# Nanobody substitutions against a bacterial carrier domain

The most distinctive feature of this site was a methionine side chain on a target helix, a flexible, greasy knob that several parts of the binder touched at once. Charged residues stood close by, so the surface asked for both oily and polar partners. The target was a carrier domain-containing protein from Pseudomonadota; such domains typically carry reaction intermediates on a flexible cofactor arm. The binder was a nanobody. Every structure and every verdict on binding below was computed; nothing was measured.

Target sequence: MKTETMLIQILESVIGVKKVTGDTRFLDIGGNSLNLVEVLKQIKAKTGVAPSPRLFFDKTRSTVAALSAEIDTLREMSSAAAPVAG

Starting binder sequence: EVQLVESGGGLVQPGGSLRLSCAASGFTLSDYIMAWFRQAPGKEREGVSGIDTGDGQTYYADSVKGRFTISSDNAKNTVYLQMNSLRPEDTAVYYCARIDLDPDGGSYYKRKWYWGKGTLVTVSS

Computed backbone of the complex, before any changes:
């Protein structure tokens, strides 16, 4: 499953919203410190990693697309797979 | 200009310890993900450890958990990798990396990687 699709599903389920896209920011759909706890638990359960909670409140790095890329980076740092181009 | 300079590699016996340093210049460490990767001869480069320098959250490959510790000293602009209980399979060139997300305004984010030149660690009798 693509990381972005997984994150959309988690956010829609936990926050109870629709029409989440890659450009959606966590705070703009009702994300807060309380529901973030459950979001992070579900991300960790599915991927083995969790991004820093502070990124979910960042003005430029809290979109679904940005958070998904961060999750992918964290998975690469924790695995034997080679990093993409560098 | 972003520069990353690794040091601390060398020859060490199995069971020994080394501490790698990554001196950063051209940027301040805060709010970046910094990582160590390694590449053994004939193998793919693999992730070892990472740290979010903003809040200190750390990440480790399963093969090094409990043996390696990543840390940062933001005042010295330096990231460290403490390697304990070294094994022959830890032999590799170790690279420090800074990983950025490049928000170019489109619907696709491209990760940018800044790499050091590497430092050789040899674990052998």
């Amino acid at each position: 499953m693509k990381t972005e699709t997984m994150l959309i599903q988690i956010l829609e389920s936990v926050i109870g919203v629709k029409k989440v896209t890659g450009d959606t920011r966590f705070l703009d759909i009702g994300g807060n410190s309380l529901n973030l706890v459950e979001v992070l638990k579900q991300i960790k359960a599915k991927t083995g990693v969790a991004p820093s909670p502070r990124l979910f409140f960042d003005k430029t790095r809290s979109t679904v697309a940005a958070l998904s890329a961060e999750i992918d980076t964290l998975r690469e740092m924790s695995s034997a797979a080679a990093p993409v181009a560098g | 200009e972003v520069q990353l300079v690794e040091s601390g590699g060398g020859l060490v016996q199995p069971g020994g310890s080394l501490r790698l340093s990554c001196a950063a210049s051209g940027f301040t460490l805060s709010d970046y993900i910094m990582a160590w990767f390694r590449q053994a001869p004939g193998k793919e480069r693999e992730g070892v450890s990472g740290i979010d320098t903003g809040d200190g959250q750390t990440y480790y490959a399963d093969s090094v958990k409990g043996r390696f510790t990543i840390s940062s000293d933001n005042a010295k602009n330096t990231v460290y990798l403490q390697m304990n209980s070294l094994r022959p399979e830890d032999t590799a060139v170790y690279y420090c990396a800074r990983i950025d997300l490049d928000p170019d305004g489109g619907s696709y984010y491209k990760r940018k990687w800044y790499w050091g030149k590497g430092t050789l660690v040899t674990v052998s009798s």

Numbering runs sequentially along each chain, so it does not follow the usual antibody schemes. The methionine is target Met77. In the starting model, binder Ile33, Ala35, Phe37 and Tyr59 all lay against it. Binder Asp31 paired with target Arg54, and Arg111 in CDR3 paired with target Glu76. The starting design was the first reference, and each step was compared with the best design so far.

## Step 1: p.Gly50Val/p.Ile99Tyr/p.Leu101Pro

The binding call for p.Gly50Val/p.Ile99Tyr/p.Leu101Pro against the target was a predicted loss, and the reference stayed as it was. Gly50, in CDR2, had only grazed target Met77. In CDR3, Ile99 had rested on target Thr73 and Leu101 on target Ala69. The model could not place the new binder reliably, so the replacement contacts were unknown. Valine's added bulk beside Met77 may have contributed, but the three substitutions were not separated.

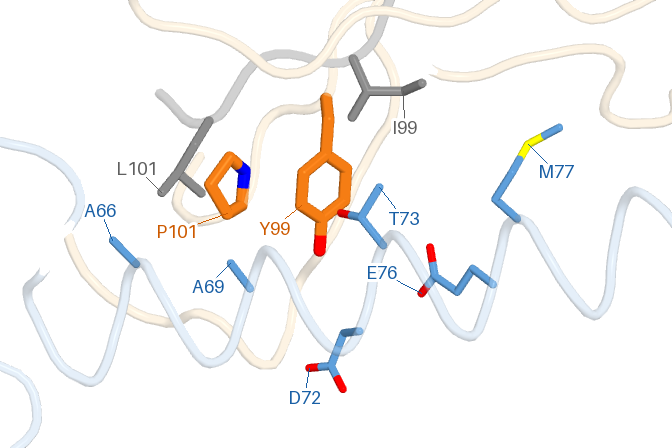
Close-up of p.Ile99Tyr/p.Leu101Pro near target Ala69, Thr73 and Glu76, with old side chains gray, new ones orange and target residues blue. In every panel, a dashed line is a polar contact in that particular model; the discussion ignores those that don't recur across predictions.

## Step 2: p.Gly54Pro

Under p.Gly54Pro, the affinity of this binder was predicted to move upward, and the variant became the reference. Binder residue 54 sits in CDR2. As glycine it only brushed target Arg54; as proline it lay firmly against that side chain. Neighboring binder Asp55 gave up its own packing there. The likely reason is that proline offered nonpolar surface that glycine lacks.

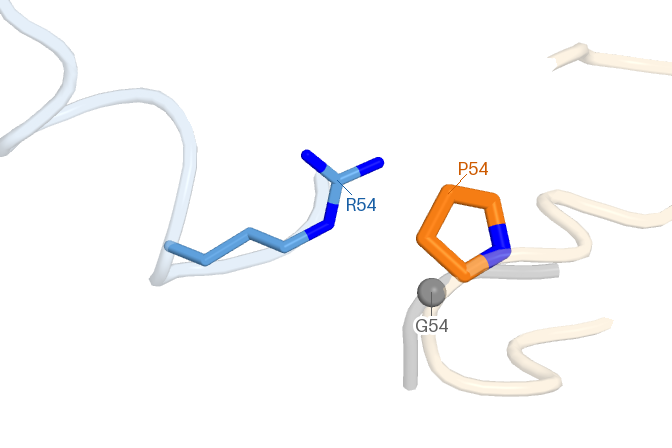
Close-up of p.Gly54Pro beside target Arg54.

## Step 3: p.Met34Tyr/p.Tyr59Trp/p.Tyr109Leu/p.Arg111Asp

With p.Met34Tyr/p.Tyr59Trp/p.Tyr109Leu/p.Arg111Asp adopted, the target was predicted to be held far more weakly, so the reference was kept. Met34 in CDR1 had made slight contact with target Met77, and Tyr109 in CDR3 with target Lys2. Tyr59 in CDR2 had done more: it covered target Val49, Leu74 and Met77, and its side chain hydrogen-bonded to the backbone of target Ala50. Arg111 had paired with target Glu76. No trustworthy placement came back for the variant. Aspartate at 111 would have brought a negative charge towards negative Glu76, a plausible penalty, though the four substitutions could not be told apart.

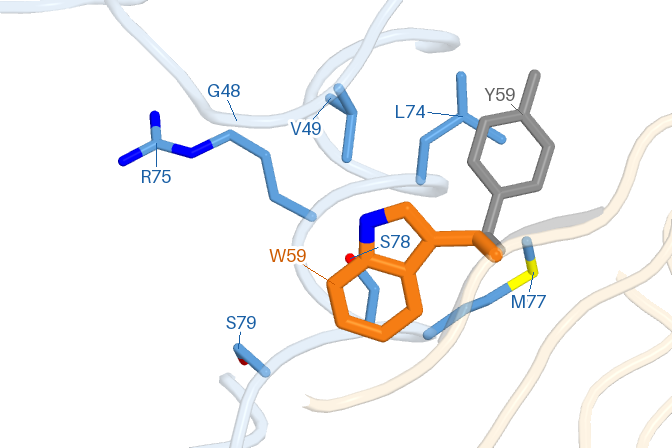
Close-up of p.Tyr59Trp, laid onto the earlier design's pose, near target Val49, Leu74 and Met77.

## Step 4: p.Arg111Asn

Binder with p.Arg111Asn: a much weaker predicted hit than the reference, which did not change. This substitution stood alone. Arg111 had formed a salt bridge with target Glu76, and the variant's position on the target was too uncertain to read new contacts. Asparagine is polar but uncharged, so the loss of that charge pairing probably mattered in this version of the binder.

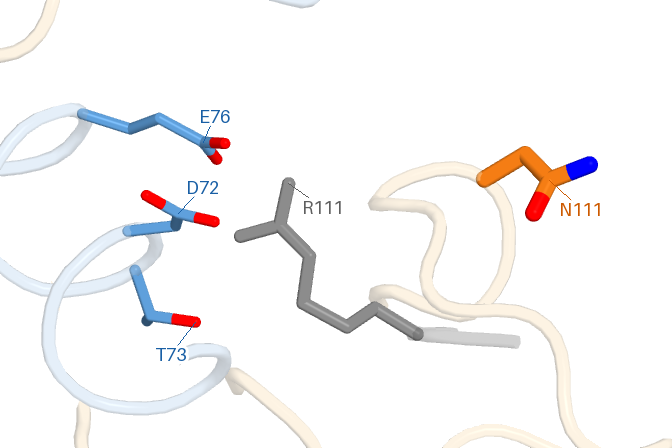
Close-up of p.Arg111Asn, laid onto the earlier design's pose, near target Asp72, Thr73 and Glu76.

## Step 5: p.Ile33Leu/p.Gln57Ile

The binding call for p.Ile33Leu/p.Gln57Ile against the target was a predicted gain, and the pair was carried forward. Ile33, in CDR1, had touched target Met77; Leu33 reached Thr73, Leu74 and Met77. Gln57, in CDR2, had hydrogen-bonded through its side chain to the backbone of target Ala50, whereas Ile57 rested on target Ser52. Elsewhere, binder Phe37 gained contact with Glu76, Asp55 with Arg54 and Ile99 with Met77, while Tyr59 lost Met77. Broader nonpolar contact may have outweighed the lost hydrogen bond, but the two substitutions were tested only together.

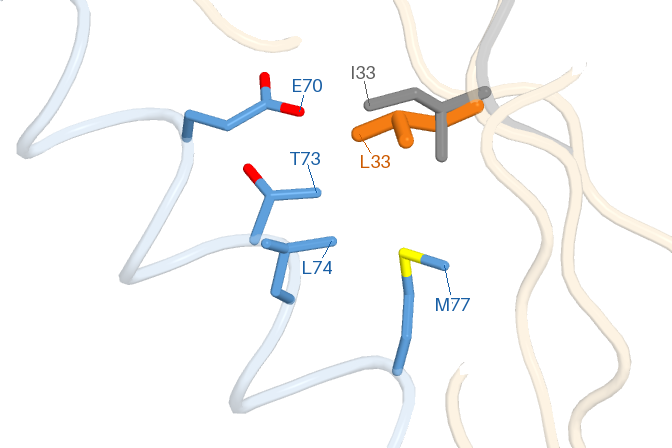
Close-up of p.Ile33Leu near target Glu70, Thr73, Leu74 and Met77.

## Step 6: p.Asp55Pro/p.Leu101Gly

Under p.Asp55Pro/p.Leu101Gly, the affinity of this binder was predicted to move sharply downward, and the reference held. Asp55, in CDR2, had hydrogen-bonded to target Ser52 and formed a salt bridge with target Arg54. Leu101, in CDR3, had covered target Ala69 and Glu70. The variant's pose was unreliable. Proline has no charge to offer Arg54, and glycine has no side chain to cover the helix; either could have contributed, and the step did not show which.

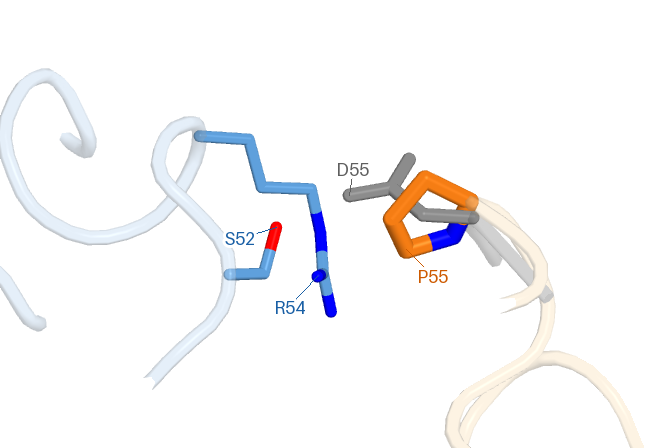
Close-up of p.Asp55Pro, laid onto the earlier design's pose, near target Ser52 and Arg54.

## Step 7: p.Ala35Leu

With p.Ala35Leu adopted, the target was predicted to be held far more weakly, and the substitution was dropped. Ala35, in CDR1, had sat directly against target Met77. Leucine is also nonpolar, yet the model lost confidence in how the binder docked. Size is the likely issue: the space beside Met77 seemed to suit a small side chain.

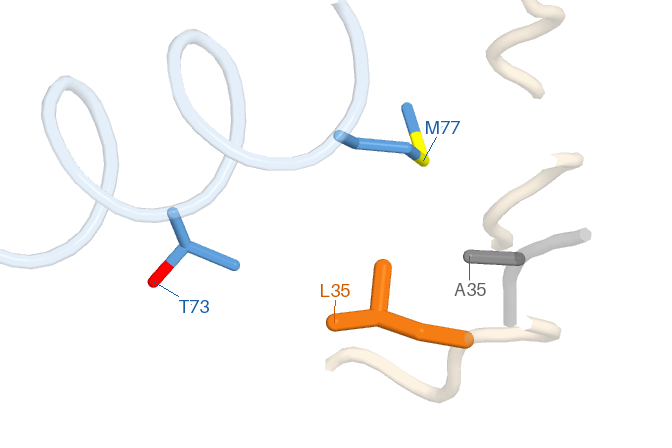
Close-up of p.Ala35Leu near target Thr73 and Met77.

## Step 8: p.Tyr59Phe

Binder with p.Tyr59Phe: a much weaker predicted hit than the reference, which remained in place. Tyr59 had lain against target Val49 and Leu74 while its side chain hydrogen-bonded to the backbone of Ala50. Phenylalanine keeps the aromatic ring but lacks the hydroxyl, and no dependable pose was recovered. With nothing else altered, the result suggested that the ring alone was not enough and that the hydrogen bond counted.

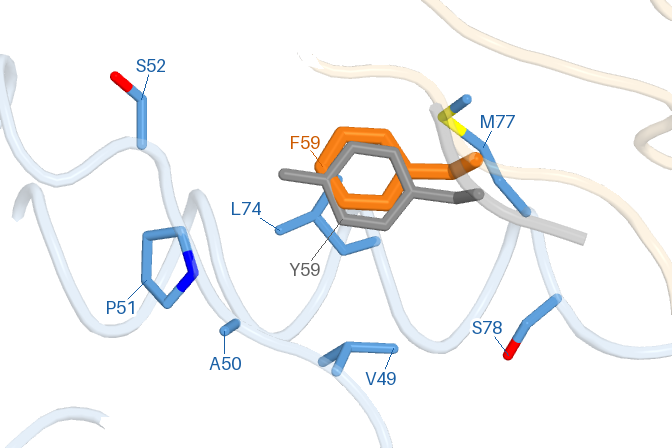
Close-up of p.Tyr59Phe near target Val49, Ala50, Leu74 and Met77.

## Step 9: p.Ile51Lys/p.Pro54Gln/p.Tyr59Leu/p.Tyr109Phe

The binding call for p.Ile51Lys/p.Pro54Gln/p.Tyr59Leu/p.Tyr109Phe against the target was a large predicted loss, so none of the four was kept. In CDR2, Ile51 had grazed target Met77, Pro54 had lain on target Arg54, and Tyr59 had made its hydrogen bond to Ala50. In CDR3, Tyr109 had covered target Ala65 and Ala66. The new arrangement could not be modelled with confidence. Leucine at 59 cannot make a side-chain hydrogen bond, which may explain part of the loss, but the other three substitutions came with it.

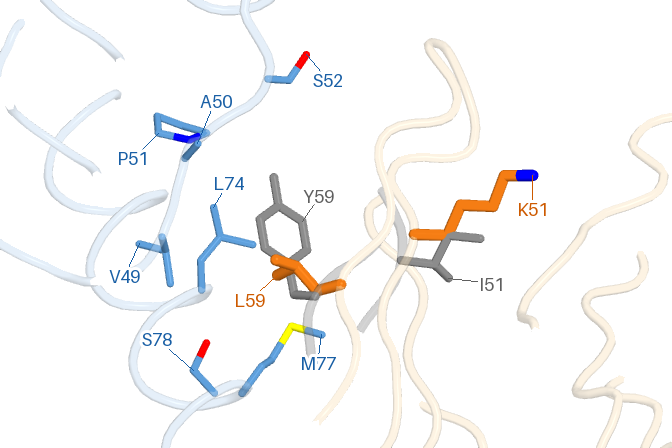
Close-up of p.Tyr59Leu/p.Ile51Lys near target Val49, Ala50, Leu74 and Met77.

## Step 10: p.Asp102Leu/p.Gly105Pro/p.Trp113Tyr

Under p.Asp102Leu/p.Gly105Pro/p.Trp113Tyr, the affinity of this binder was predicted to move upward, and the variant became the reference. All three positions are in CDR3. Residues 102 and 105 had no steady contact with the target before or after. Trp113 had only skimmed target Glu76, while Tyr113 hydrogen-bonded to it. Tyr109 also gained contact with target Ala69, and Arg111 with Thr73. Tyrosine's polar hydroxyl suited the charged glutamate, a likely part of the gain, though the trio was never split.

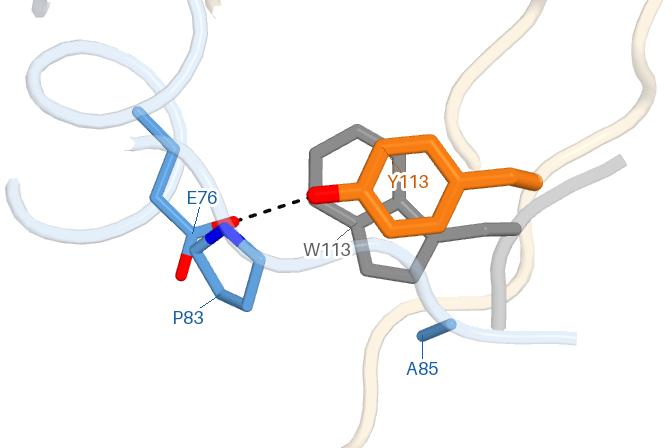
Close-up of p.Trp113Tyr near target Glu76, Pro83 and Ala85.

## Step 11: p.Tyr59Trp/p.Ile99Val/p.Leu101Ile

With p.Tyr59Trp/p.Ile99Val/p.Leu101Ile adopted, the target was predicted to be held far more weakly, and the reference was retained. Tyr59 had still been joined to the backbone of target Ala50 and pressed against Val49 and Leu74. Ile99 had covered Thr73 and Met77, and Leu101 had covered Ala69 and Glu70. The variant gave no clear picture of its contacts. Tryptophan is bulkier than tyrosine and lacks its hydroxyl, so it may have been a poor substitute; the two milder CDR3 substitutions could not be ruled out as contributors.

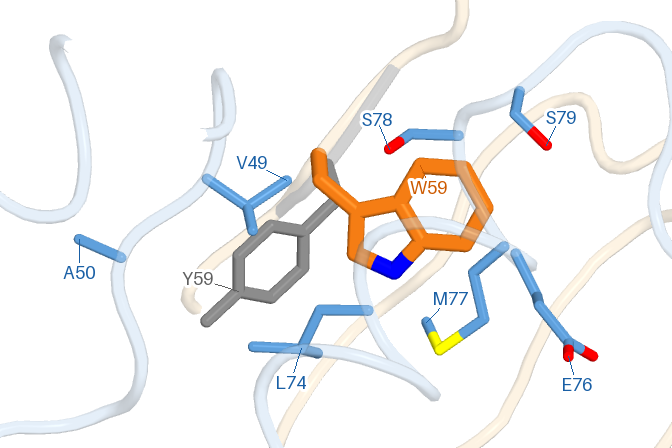
Close-up of p.Tyr59Trp, laid onto the earlier design's pose, near target Val49, Ala50, Leu74 and Met77.

## Step 12: p.Leu29Ile/p.Thr53Val/p.Asp104Val

Binder with p.Leu29Ile/p.Thr53Val/p.Asp104Val: a stronger predicted hit than the reference, whose place it took. These residues sit in CDR1, CDR2 and CDR3 respectively, and none touched the target steadily before or after. The changes appeared elsewhere: the backbone of binder Gly47 hydrogen-bonded to target Ser79, and binder Ser107 to target Asp23, while Pro54 lost its packing on target Arg54. The contacts do not show how the substitutions produced these shifts, or which one helped.

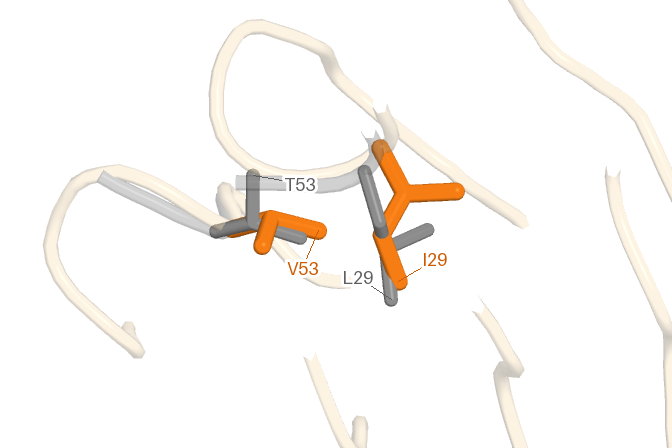
Close-up of p.Leu29Ile/p.Thr53Val, with no target residue close enough to be drawn.

## Step 13: p.Asp55Leu/p.Tyr59His/p.Tyr109Asn

The binding call for p.Asp55Leu/p.Tyr59His/p.Tyr109Asn against the target was a large predicted loss, and the reference was unchanged. Asp55 had bridged target Ser52 and Arg54, Tyr59 had held the Ala50 backbone, and Tyr109 had lain across Ala65, Ala66 and Ala69. The model did not settle on a credible pose. Uncharged leucine could not replace aspartate's pairing with Arg54, one probable cost among three that were not separated.

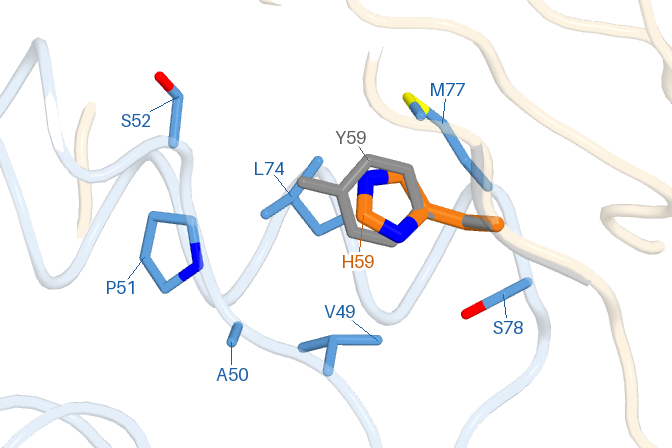
Close-up of p.Tyr59His, laid onto the earlier design's pose, near target Val49, Ala50, Leu74 and Met77.

## Step 14: p.Ile57Asn

Under p.Ile57Asn, the affinity of this binder was predicted to move downward, and Ile57 stayed in the reference. Ile57 had rested on target Ser52; Asn57 made only light contact with Ser52 and Pro53. Binder Ala61 gained contact with target Ala80, but the hydrogen bond from the Gly47 backbone to Ser79 disappeared. The smaller, polar side chain probably gave poorer nonpolar cover here.

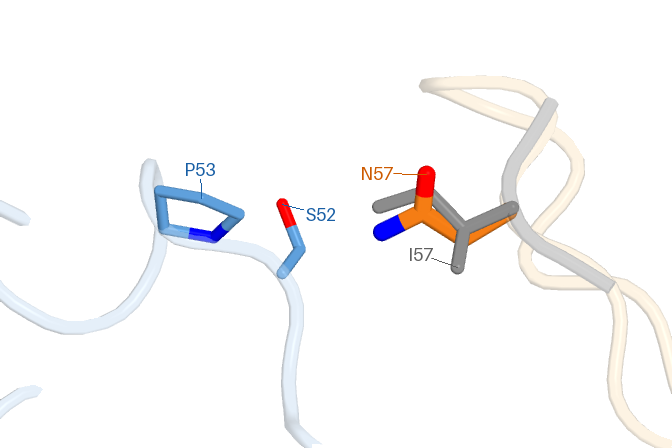
Close-up of p.Ile57Asn near target Ser52 and Pro53.

## Step 15: p.Asp52Trp/p.Leu101Ile

With p.Asp52Trp/p.Leu101Ile adopted, the target was predicted to be held far more weakly, so the reference stood. Asp52, in CDR2, had formed a salt bridge with target Arg54 despite lying near like-charged Glu70. Trp52 merely skimmed target Ser52. Ile101 kept Ala69 and Glu70 and added Thr73. Contacts from binder Phe37 to Glu76, the Gly47 backbone to Ser79 and the Ser49 backbone to the Met77 backbone were lost. Neutral tryptophan could not replace the charge pairing, which made it the likelier source of trouble, though this was not isolated.

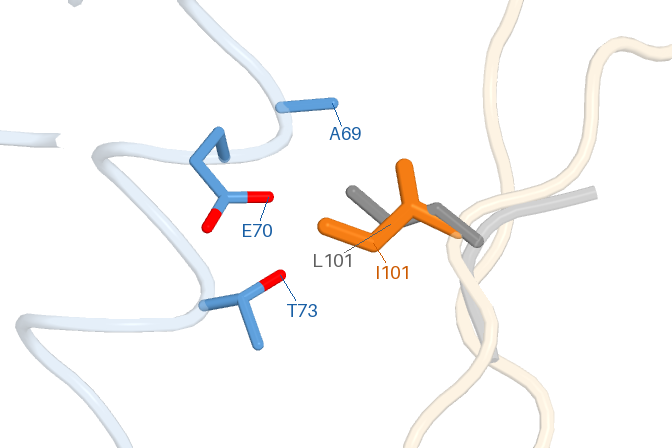
Close-up of p.Leu101Ile near target Ala69, Glu70 and Thr73.

## Step 16: p.Ala35Leu/p.Arg111Lys/p.Tyr113His

Binder with p.Ala35Leu/p.Arg111Lys/p.Tyr113His: a much weaker predicted hit than the reference, which was kept. Leu35 still touched target Met77, and Lys111 preserved the salt bridge with Glu76 but lost Thr73. His113 lost the hydrogen bond to Glu76. Binder Pro54 regained target Arg54 and Ser107 reached Gly22, yet Leu33 lost Met77, and backbone hydrogen bonds from Gly47 to Ser79 and from Val48 to Met77 vanished. Leucine's extra bulk at 35 may have disturbed the neighboring contacts, but the three substitutions arrived together.

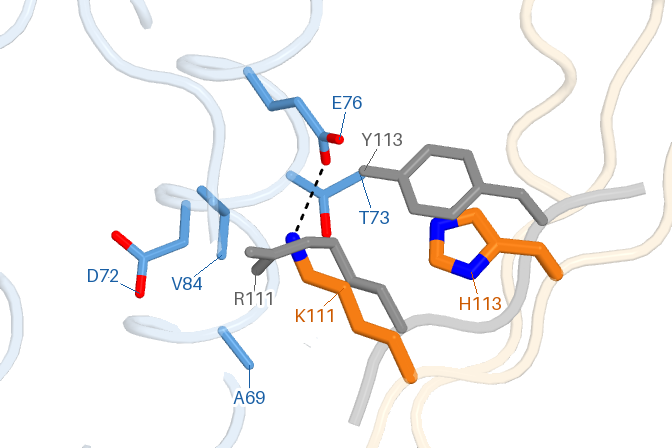
Close-up of p.Arg111Lys/p.Tyr113His near target Ala69, Thr73 and Glu76.

## Step 17: p.Gly50Ser

The binding call for p.Gly50Ser against the target was a large predicted loss, and glycine was retained. Gly50 had only brushed target Met77, and serine left the binder without a trustworthy pose. Serine adds a small polar side chain, so the simplest inference was that this spot had little tolerance for one.

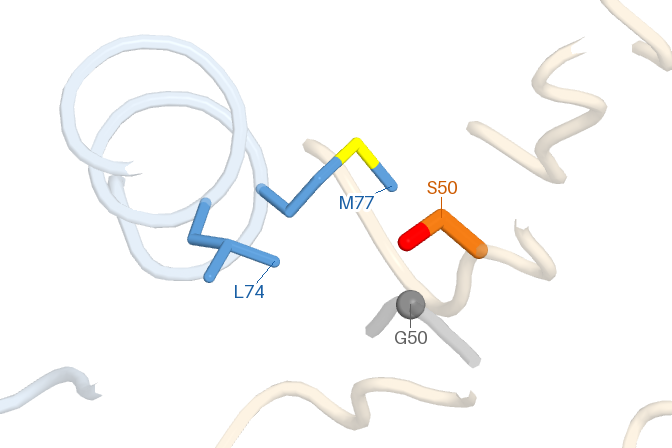
Close-up of p.Gly50Ser near target Leu74 and Met77.

## Step 18: p.Asp31Thr/p.Ser107Gly/p.Tyr108Lys/p.Arg111Pro

Under p.Asp31Thr/p.Ser107Gly/p.Tyr108Lys/p.Arg111Pro, the affinity of this binder was predicted to move upward, and the variant became the reference. Residue 31, in CDR1, had no steady target contact before or after. In CDR3, Gly107 lost the hydrogen bond to target Asp23 and only grazed Asp23 and Ala65. Pro111 gave up the salt bridge with Glu76 and kept slight contact with Thr73. Against those losses, Lys108 formed a new salt bridge with target Glu4, a natural match of opposite charges. The Leu101 backbone hydrogen-bonded to Arg61, Tyr109 exchanged Ala69 for Arg61, and Pro54 again covered target Arg54. These gains may have compensated for Arg111, but the contacts cannot apportion the credit.

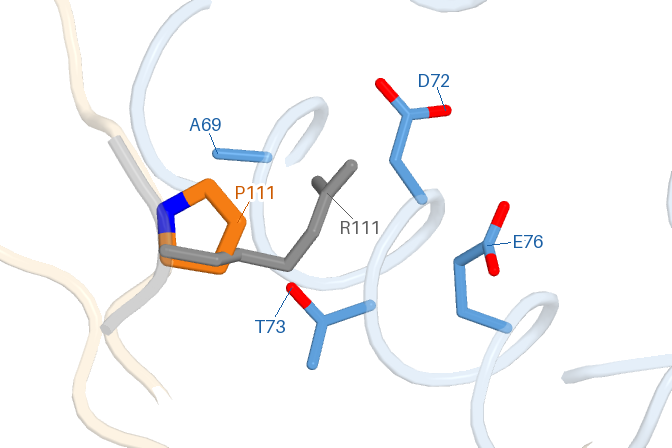
Close-up of p.Arg111Pro near target Ala69, Thr73 and Glu76.

## The final design

The step 18 variant was the overall best, predicted to be far better than the starting design, with a confidently modelled interface.

Final binder sequence: EVQLVESGGGLVQPGGSLRLSCAASGFTISTYLMAWFRQAPGKEREGVSGIDVPDGITYYADSVKGRFTISSDNAKNTVYLQMNSLRPEDTAVYYCARIDLLPVPGGKYKPKYYWGKGTLVTVSS

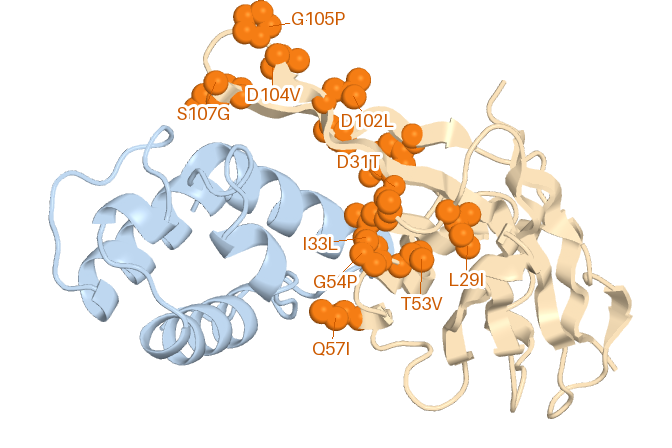
The whole final complex, with the target pale blue, the binder pale orange and the side chains that differ from the start shown as orange spheres.

## What this target wants from a binder

Around target Met77, the predictions favored nonpolar side chains of the right size. Leu33 and Phe37 supplied cover, while position 35 favored alanine: leucine failed there alone and again in combination. Position 50 favored glycine, since serine failed alone and valine failed in a group.

Tyr59 was the clearest anchor. Phenylalanine failed alone, and tryptophan, leucine and histidine failed in groups, so the predictions favored an aromatic ring with its hydroxyl, able to reach the Ala50 backbone as well as Val49 and Leu74.

Target Arg54 favored acidic partners, Asp52 and Asp55, with Pro54 lying alongside. Replacing either aspartate with an uncharged residue coincided with large losses, though always in company. Position 57 favored isoleucine over asparagine against Ser52.

In CDR3, nonpolar Ile99 and Leu101 and aromatic Tyr109 covered the helix and its edge. Their replacements appeared only in losing groups, so keeping them is cautious advice rather than an isolated finding. Lys108 suited acidic Glu4. Position 111 depended on context: asparagine in place of arginine failed alone in an early reference, yet proline was accepted later alongside Lys108. The predictions therefore favored keeping a charge partner for the target's acidic residues, without fixing where it must sit. They gave most reason to avoid added bulk at 35, any side chain at 50, and loss of the hydroxyl at 59.